Mutating a nanobody against an Hpt domain-containing protein

The target is an Hpt domain-containing protein from Hyphomicrobiales, possibly just one domain of it: MAAFNIACEAPDSGPTPRPSGDRPIDLVHLAKQTGGDKNLEAEVLTIFAKQIRKAVHELPGLSGNAQVRLAHTIAGSAKGVGAFEVARTAEAIENKPGQARLLTAFTKAVVSVDSFIIGLNR

The starting binder is a nanobody of 113 residues: EVQLVESGGGVVQPGGSLRLSCVASRIISRSSVMAWYRQTPGNQRDWLATIISRSDPMYADSVKGRFTVSRDNAKNTVYLQMNSLRPEDTALYYCRDLFRDYWGQGTLVTVSS

Predicted structure:
């Protein structure tokens, strides 16, 4: 079972207020996507964590179109699980590939999400 | 199987410095993403720094300007230079191969006067 087809029906394309940035994953969003199934949530987050860690490793070595395609994939996956800062930073890379500053911002977002997921498995 | 072994921890006074080492037991790809974390009792592991190669390392805001990550690929070693240490830096420090998700067992740093 994988979260690869989680639709980008993220709850908010409008001016809905968000809580402060104290959590890198919107757990309410994730619960909606998984129907509250805790085992599915854990599996989805494990797969996502592997995916974004792989992206941190691979993105710097990719050229133009390949970097854009991977960034696009990551943005979609991140929106699906509610990791909206990862999605935003991936979209920035998608729009302006080859920018070291944007890769750095993406890596910080990934590390924040990954660290959060590690804490949830406690 | 790859093992990561941290060393260099110890007791140091506030304002002091320590250099941590993380040695891999087998060849780690030069393109590996290596990172440092720390953990205080009862809390989650906090990310500190990431280095992909010998270029542009990244740091958590809490340690930026005080800590420096570096690597020596010939020795399969990653370092964390910690300067201007504070009591709140007291923690168990871990290194991690981020891509392969390997962790060391940690080295204890105690900052106490």
């Amino acid at each position: 079972m994988a979260a690869f087809n989680i639709a980008c029906e993220a709850p908010d394309s409008g001016p809905t207020p968000r809580p402060s940035g104290d959590r890198p994953i919107d757990l309410v969003h994730l619960a909606k996507q998984t129907g509250g199934d805790k085992n599915l949530e854990a599996e989805v987050l494990t797969i996502f964590a592997k995916q974004i860690r792989k992206a941190v490793h691979e993105l710097p070595g990719l050229s133009g179109n390949a970097q854009v395609r991977l960034a696009h994939t990551i943005a979609g996956s991140a929106k699906g699980v509610g990791a909206f800062e990862v999605a935003r930073t991936a979209e920035a890379i998608e729009n302006k590939p080859g920018q070291a500053r944007l890769l750095t911002a993406f890596t910080k977002a990934v590390v924040s999400v990954d660290s959060f997921i590690i804490g949830l498995n406690r | 199987e790859v093992q990561l072994v941290e060393s260099g921890g110890g007791v140091v006074q506030p304002g002091g410095s320590l250099r941590l080492s993380c040695v891999a037991s087998r060849i780690i790809s030069r393109s590996s993403v290596m990172a440092w974390y720390r953990q205080t009792p009862g809390n989650q592991r906090d990310w500190l720094a990431t280095i992909i190669s010998r270029s542009d390392p990244m740091y958590a805001d809490s340690v930026k300007g005080r800590f420096t990550v570096s690597r020596d690929n010939a020795k399969n070693t990653v370092y964390l230079q910690m300067n201007s240490l504070r009591p709140e830096d007291t923690a168990l420090y871990y290194c991690r191969d981020l891509f392969r998700d390997y962790w060391g067992q940690g080295t204890l740093v105690t900052v106490s006067s």

The site on the target is mostly helical. One stretch supplies Arg53, Lys54, Val56 and His57, while another runs from Thr104 to Gly119, taking in Lys108, Val111, Asp114 and Ile118, before ending in a loop. The nanobody meets this surface with its three binding loops, CDR1 to CDR3, and with part of its framework. Residues are numbered sequentially along each chain, without an antibody numbering scheme.

All the structures and outcomes here are computed predictions, and none has been measured. Each trial mutates the best design so far and is compared with it.

1. How does binding shift with glutamine in place of Arg96 and tyrosine in place of Phe99, both in the binder's CDR3? Arg96 forms a salt bridge with the target's Asp114 but also lies near the like charge of its Arg53, and Phe99 rests against the target's Lys54 and His57. Predicted binding shifts upward, making this the best design so far. Gln96 only grazes Asp114 and Ile118, and Tyr99 keeps the same partners as before. The binder also repositions: its Tyr37, Trp47 and Thr50 gain contacts with the target's Ile118, Ser115 and Val111 respectively, while its Met58 leaves Thr107 and its Leu98 loses a backbone hydrogen bond to Arg53. Relieving the repulsion between arginines may be worth more than the salt bridge, but the two mutations arrive together, so neither can claim the gain.

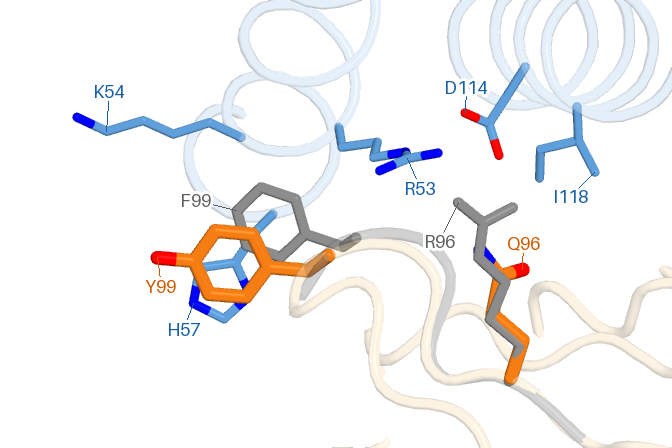
Glutamine in place of Arg96 and tyrosine in place of Phe99 near the target's Arg53, Lys54, His57, Asp114 and Ile118, with the old binder laid onto the new pose, old side chains gray, new ones orange and target residues blue. Dashes in these pictures mark polar contacts in a single prediction; the text counts only contacts that most of the models share.

2. Is a variant with phenylalanine in place of the binder's Leu98 worth synthesizing for tighter binding? This CDR3 leucine lies against the target's Arg53 and Asp114. Probably not, since predicted binding is about the same, and Leu98 stays. The ring keeps both contacts and also reaches the target's Val56, Val110 and Val111. There seems to be room for a larger hydrophobic group, although filling it brings no clear benefit.

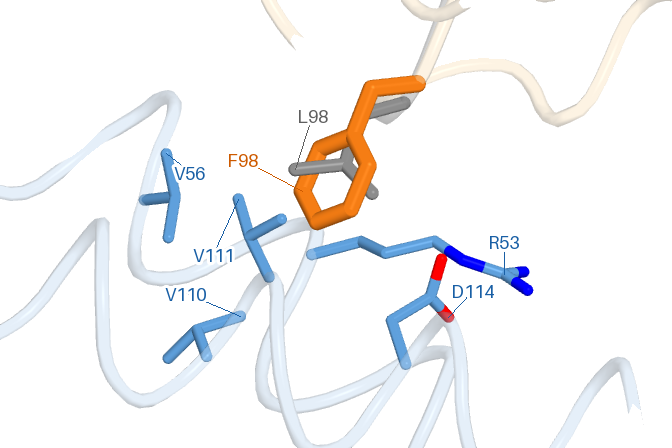
Phenylalanine in place of Leu98, with the target's Arg53, Val56, Val110, Val111 and Asp114.

3. Would you keep or drop a variant with tyrosine in place of Ile52 and asparagine in place of Asp56, both in the binder's CDR2? Ile52 sits against the target's Thr107 and Lys108, and Asp56 just brushes its Thr104 and Lys108. Drop it, because predicted binding suffers badly. No reliable bound arrangement emerges, so there are no new contacts to read. Tyrosine may be too bulky, or the lost negative charge may matter near Lys108, and this trial cannot separate the two.

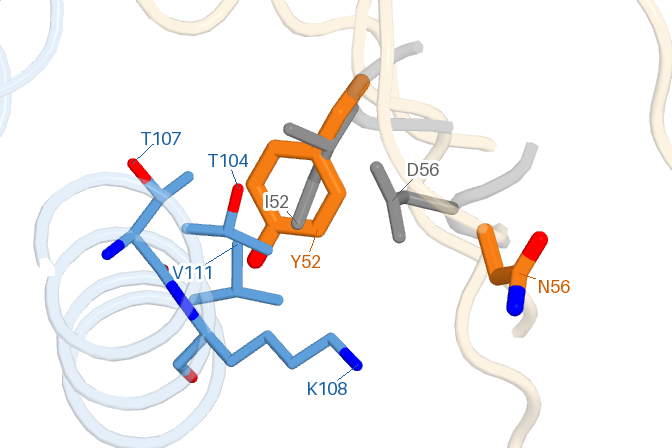
Tyrosine in place of Ile52 and asparagine in place of Asp56, laid onto the earlier design's pose beside the target's Thr104, Thr107, Lys108 and Val111.

4. What happens to predicted affinity with glutamate in place of the binder's Val33? This CDR1 residue makes only glancing contact with the target's Val56, Thr107 and Val111. Predicted affinity falls steeply, and the binder can no longer be placed with confidence, so Val33 stays. A likely reason is that glutamate brings a charge into a largely nonpolar patch, where it would give up water without finding a partner.

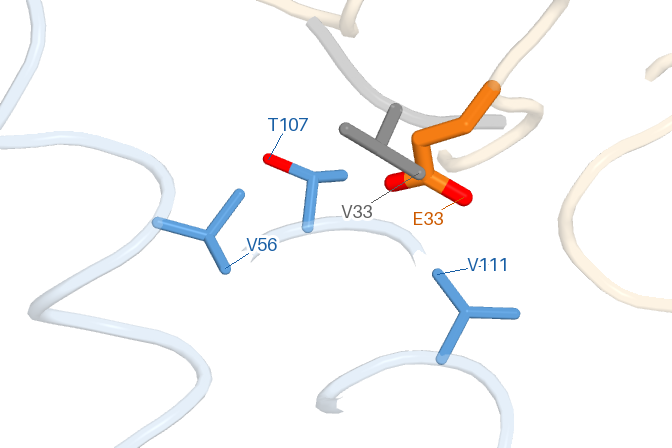
Glutamate in place of Val33, with the target's Val56, Thr107 and Val111.

5. Would tryptophan in place of its Tyr99 make the binder better? The tyrosine ring lies against the target's Lys54 and His57. Probably not, as the prediction is far worse and offers no dependable pose. Tyr99 remains. The larger ring may be awkward to seat in the loop as it stands, though without trustworthy contacts that is only a guess.

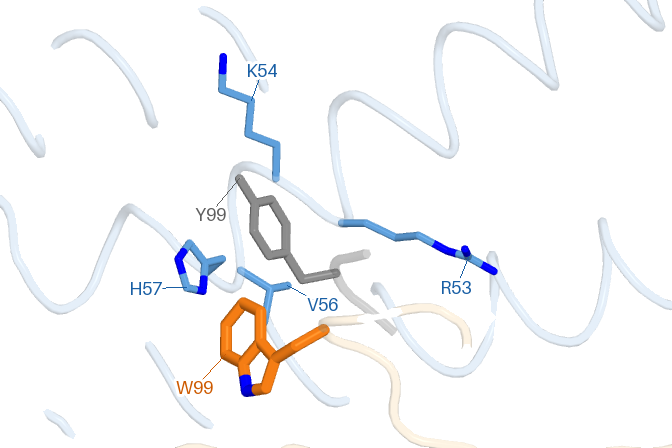
Tryptophan in place of Tyr99, with the target's Arg53, Lys54, Val56 and His57.

6. Which way does affinity move with glutamine in place of both Ile52 and Tyr99 in the binder? Ile52 contacts the target's Thr107 and Lys108, and Tyr99 its Lys54 and His57. Predicted affinity moves sharply downward, and the variant is set aside. Its position on the target is uncertain. Both mutations swap a good packing surface for a flexible polar side chain, and either or both could be responsible.

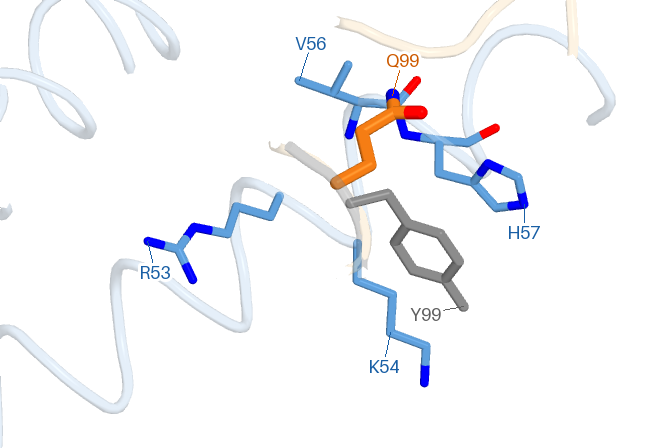
Glutamine in place of Tyr99, laid onto the earlier design's pose beside the target's Arg53, Lys54, Val56 and His57.

7. How does binding shift, if at all, with asparagine in place of the binder's Asp56 as the only mutation? The aspartate sits at the edge of contact with the target's Thr104 and Lys108. Predicted binding shifts far downward, with no convincing complex, so Asp56 stays. Asparagine is nearly the same shape but neutral, which suggests that the charge matters, perhaps through attraction to Lys108. This mutation alone could account for the loss in trial 3, leaving the effect of tyrosine at 52 unknown.

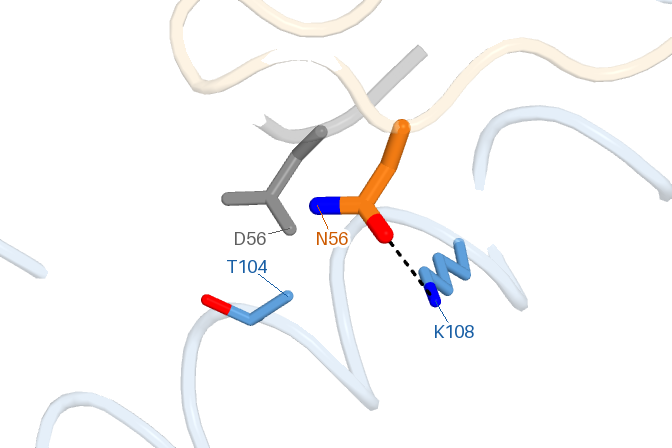
Asparagine in place of Asp56, with the target's Thr104 and Lys108.

8. Is threonine in place of the binder's Leu98 worth making? The leucine touches the target's Arg53 and Asp114. No, it is predicted to bind much more weakly. Thr98 still meets Arg53 but loses Asp114. Since phenylalanine is tolerated here, threonine is probably too short and too polar to fill the space.

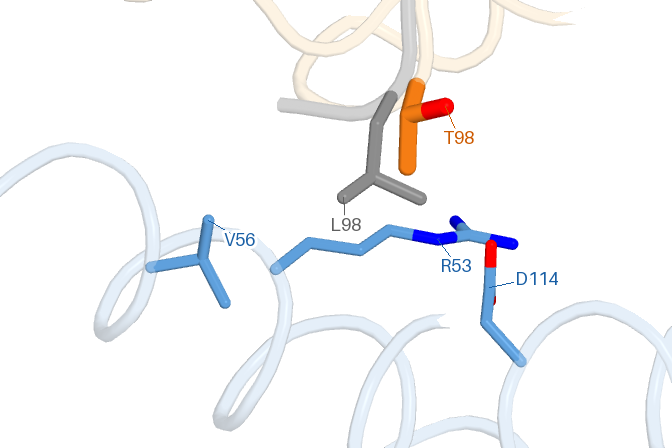
Threonine in place of Leu98, with the target's Arg53, Val56 and Asp114.

9. Would you keep or drop a binder with phenylalanine in place of Leu98 and tryptophan in place of Tyr99? Leu98 contacts the target's Arg53 and Asp114, and Tyr99 its Lys54 and His57. It could go either way, as predicted binding hardly moves, and the best design so far stands. Phe98 again adds the target's Val56, Val110 and Val111, while Trp99 settles against Lys54 and His57. Tryptophan alone fares badly in trial 5, so its effect evidently depends on its neighbor. The wider reach of Phe98 may steady the loop enough to accommodate it.

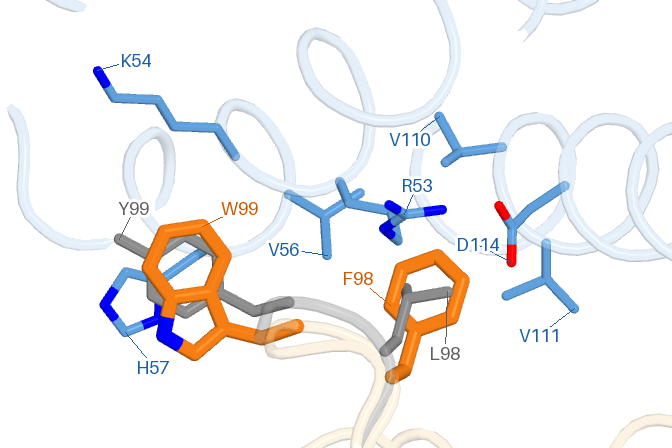
Phenylalanine in place of Leu98 and tryptophan in place of Tyr99, with the target's Arg53, Lys54, Val56, His57, Val110, Val111 and Asp114.

10. How does predicted affinity respond to glutamate in place of the binder's Asp56? The aspartate only skims the target's Thr104 and Lys108. Predicted affinity holds roughly steady, and Asp56 is retained. The longer side chain forms a salt bridge with Lys108, but an exposed ion pair competes with water and often adds little. Alongside the asparagine result, this suggests that having a negative charge here matters more than its exact reach.

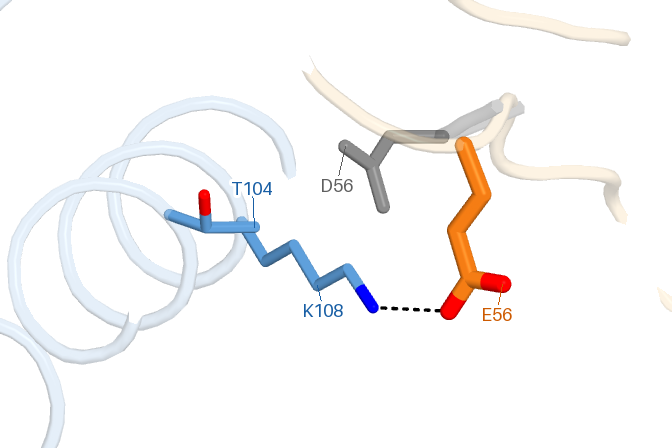
Glutamate in place of Asp56, with the target's Thr104 and Lys108.

11. Would glutamine in place of Ile52, on its own, improve the binder? The isoleucine nestles against the target's Thr107 and Lys108. Probably not, since the variant looks far worse in the prediction and is dropped. Gln52 touches Thr107 and hydrogen bonds to it, but loses Lys108. The binder shifts, bringing its Val33 and Leu98 against the target's Val56. The new hydrogen bond apparently cannot replace the fit of a branched nonpolar side chain. This mutation could also explain trial 6 without any contribution from position 99.

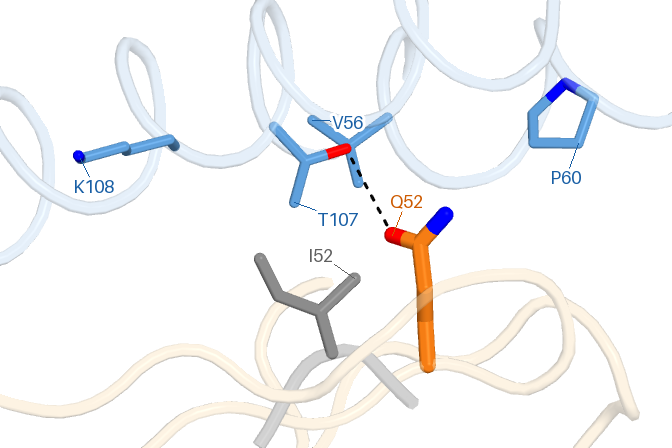
Glutamine in place of Ile52, with the target's Val56, Pro60, Thr107 and Lys108.

12. In which direction does proline in place of the binder's Leu98 move affinity? The leucine rests on the target's Arg53 and Asp114. Predicted affinity drops a long way, no credible pose is found, and Leu98 stays. Like threonine, proline lacks the reach of leucine or phenylalanine, and its constrained backbone may also distort CDR3.

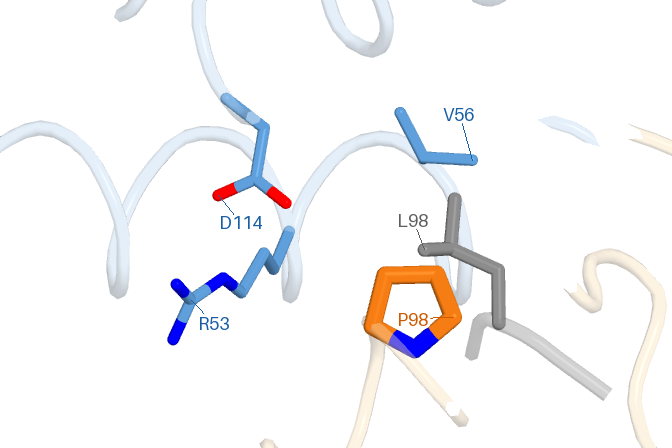
Proline in place of Leu98, with the target's Arg53, Val56 and Asp114.

13. How does binding shift with serine in place of the binder's Asp101? This CDR3 aspartate lies against the target's Arg53 and forms a salt bridge with it. Predicted binding shifts strongly downward and the pose becomes unreliable, so the mutation is left behind. Serine removes both the charge and part of the side chain that meets Arg53, and this trial cannot say which loss matters.

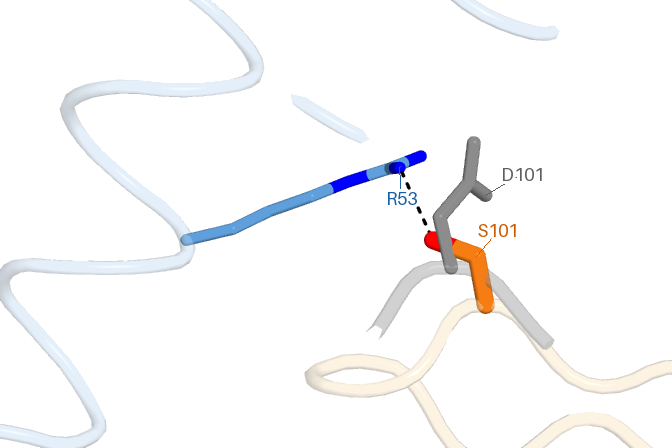
Serine in place of Asp101, with the target's Arg53.

14. Is it worth making a binder with threonine in place of Met58 and asparagine in place of Tyr99? Met58, in CDR2, lies across the target's Lys108 and Val111, while Tyr99 meets its Lys54 and His57. No, the predicted binding is much poorer, with no well-defined complex. Both replacements are smaller and more polar, so lost packing is a plausible cause, but neither is tested alone.

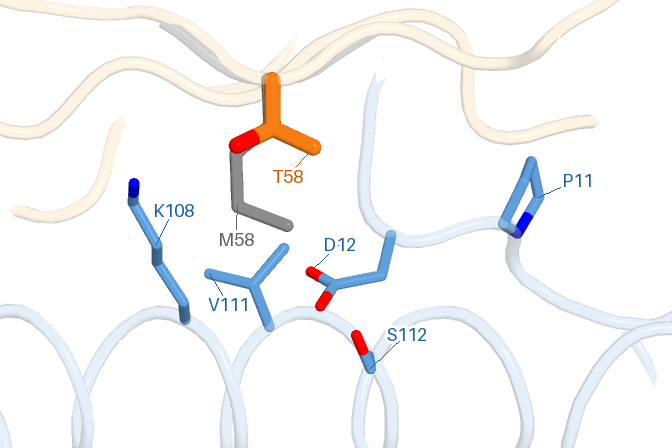
Threonine in place of Met58, laid onto the earlier design's pose beside the target's Pro11, Asp12, Lys108, Val111 and Ser112.

15. Would you keep or drop lysine in place of the binder's Pro57? This CDR2 proline has no consistent contact with the target. Keep it, because predicted binding improves, and this becomes the best design so far. Lys57 has no consistent contact either, so the contacts do not explain the gain. Removing the proline might let the backbone better position its neighbors, the binder's Asp56 and Met58.

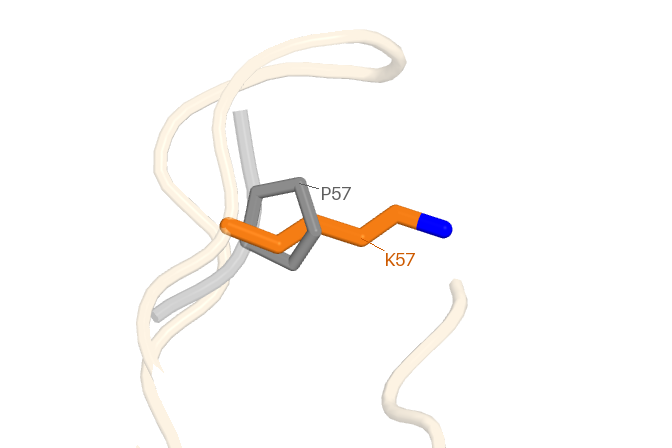
Lysine in place of Pro57, with no target residue close enough to be drawn.

16. What does asparagine in place of the binder's Asp101 do to predicted affinity? The aspartate both touches the target's Arg53 and pairs with its charge. Predicted affinity rises, and the mutation is carried forward. Asn101 stays against Arg53 without the salt bridge. Elsewhere, the binder's Gln96 gains a hydrogen bond to the target's Asp114 and its Leu98 reaches Val56, while its Gln44 loses a hydrogen bond to the backbone of Gly119. Asparagine preserves the shape that serine removes, so size may matter more than charge here, although serine was tried before Lys57 was present.

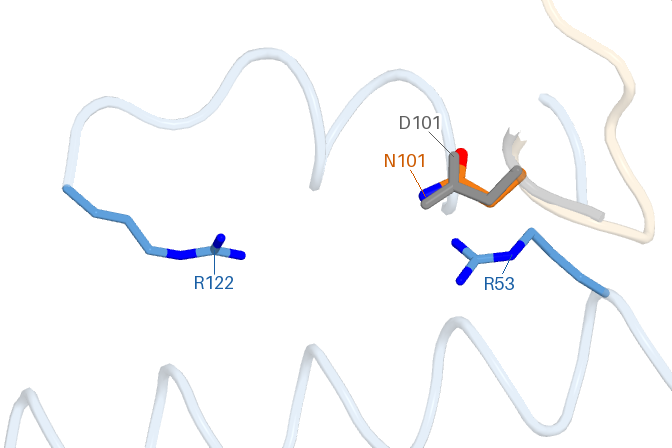
Asparagine in place of Asp101, with the target's Arg53 and Arg122.

The best design overall carries Lys57, Gln96, Tyr99 and Asn101. It is predicted to bind far better than the starting nanobody, and its interface is modelled with confidence: EVQLVESGGGVVQPGGSLRLSCVASRIISRSSVMAWYRQTPGNQRDWLATIISRSDKMYADSVKGRFTVSRDNAKNTVYLQMNSLRPEDTALYYCQDLYRNYWGQGTLVTVSS

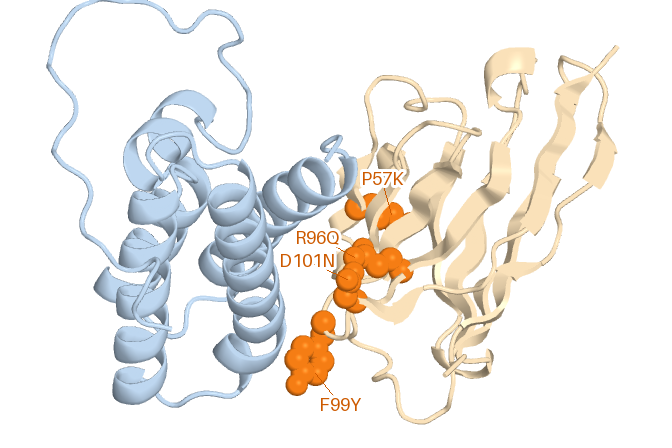
The whole final complex, with the target pale blue, the binder pale orange and the side chains that differ from the start as orange spheres.

So what does this target want from a binder? Along the helix from Thr104 to Gly119, the predictions favor broad, largely nonpolar packing. The binder's Ile52 covers Thr107 and Lys108, its Met58, Thr50 and Trp47 gather around Val111, and its Tyr37 and Trp103 meet Ile118, with Gln44 reaching the loop beyond. Of these positions only 52 is tested alone, and there isoleucine is much preferred to glutamine. Nearby, the predictions favor an acidic side chain at binder position 56, close to the target's Lys108, and lysine over proline at 57.

In CDR3, they favor a sizeable hydrophobic residue at 98, either leucine or phenylalanine, against the target's Arg53, Val56 and Asp114. Position 99 is aromatic in every design that fares well, lying against Lys54 and His57, although tryptophan is tolerated only with Phe98. The best design uses neutral amides at 96 and 101 to meet Asp114 and Arg53, so neither target charge appears to need a salt bridge.

The changes to avoid in the binder, according to these predictions, are glutamate at 33, glutamine at 52, asparagine at 56, threonine or proline at 98, tryptophan at 99 beside Leu98, and serine at 101.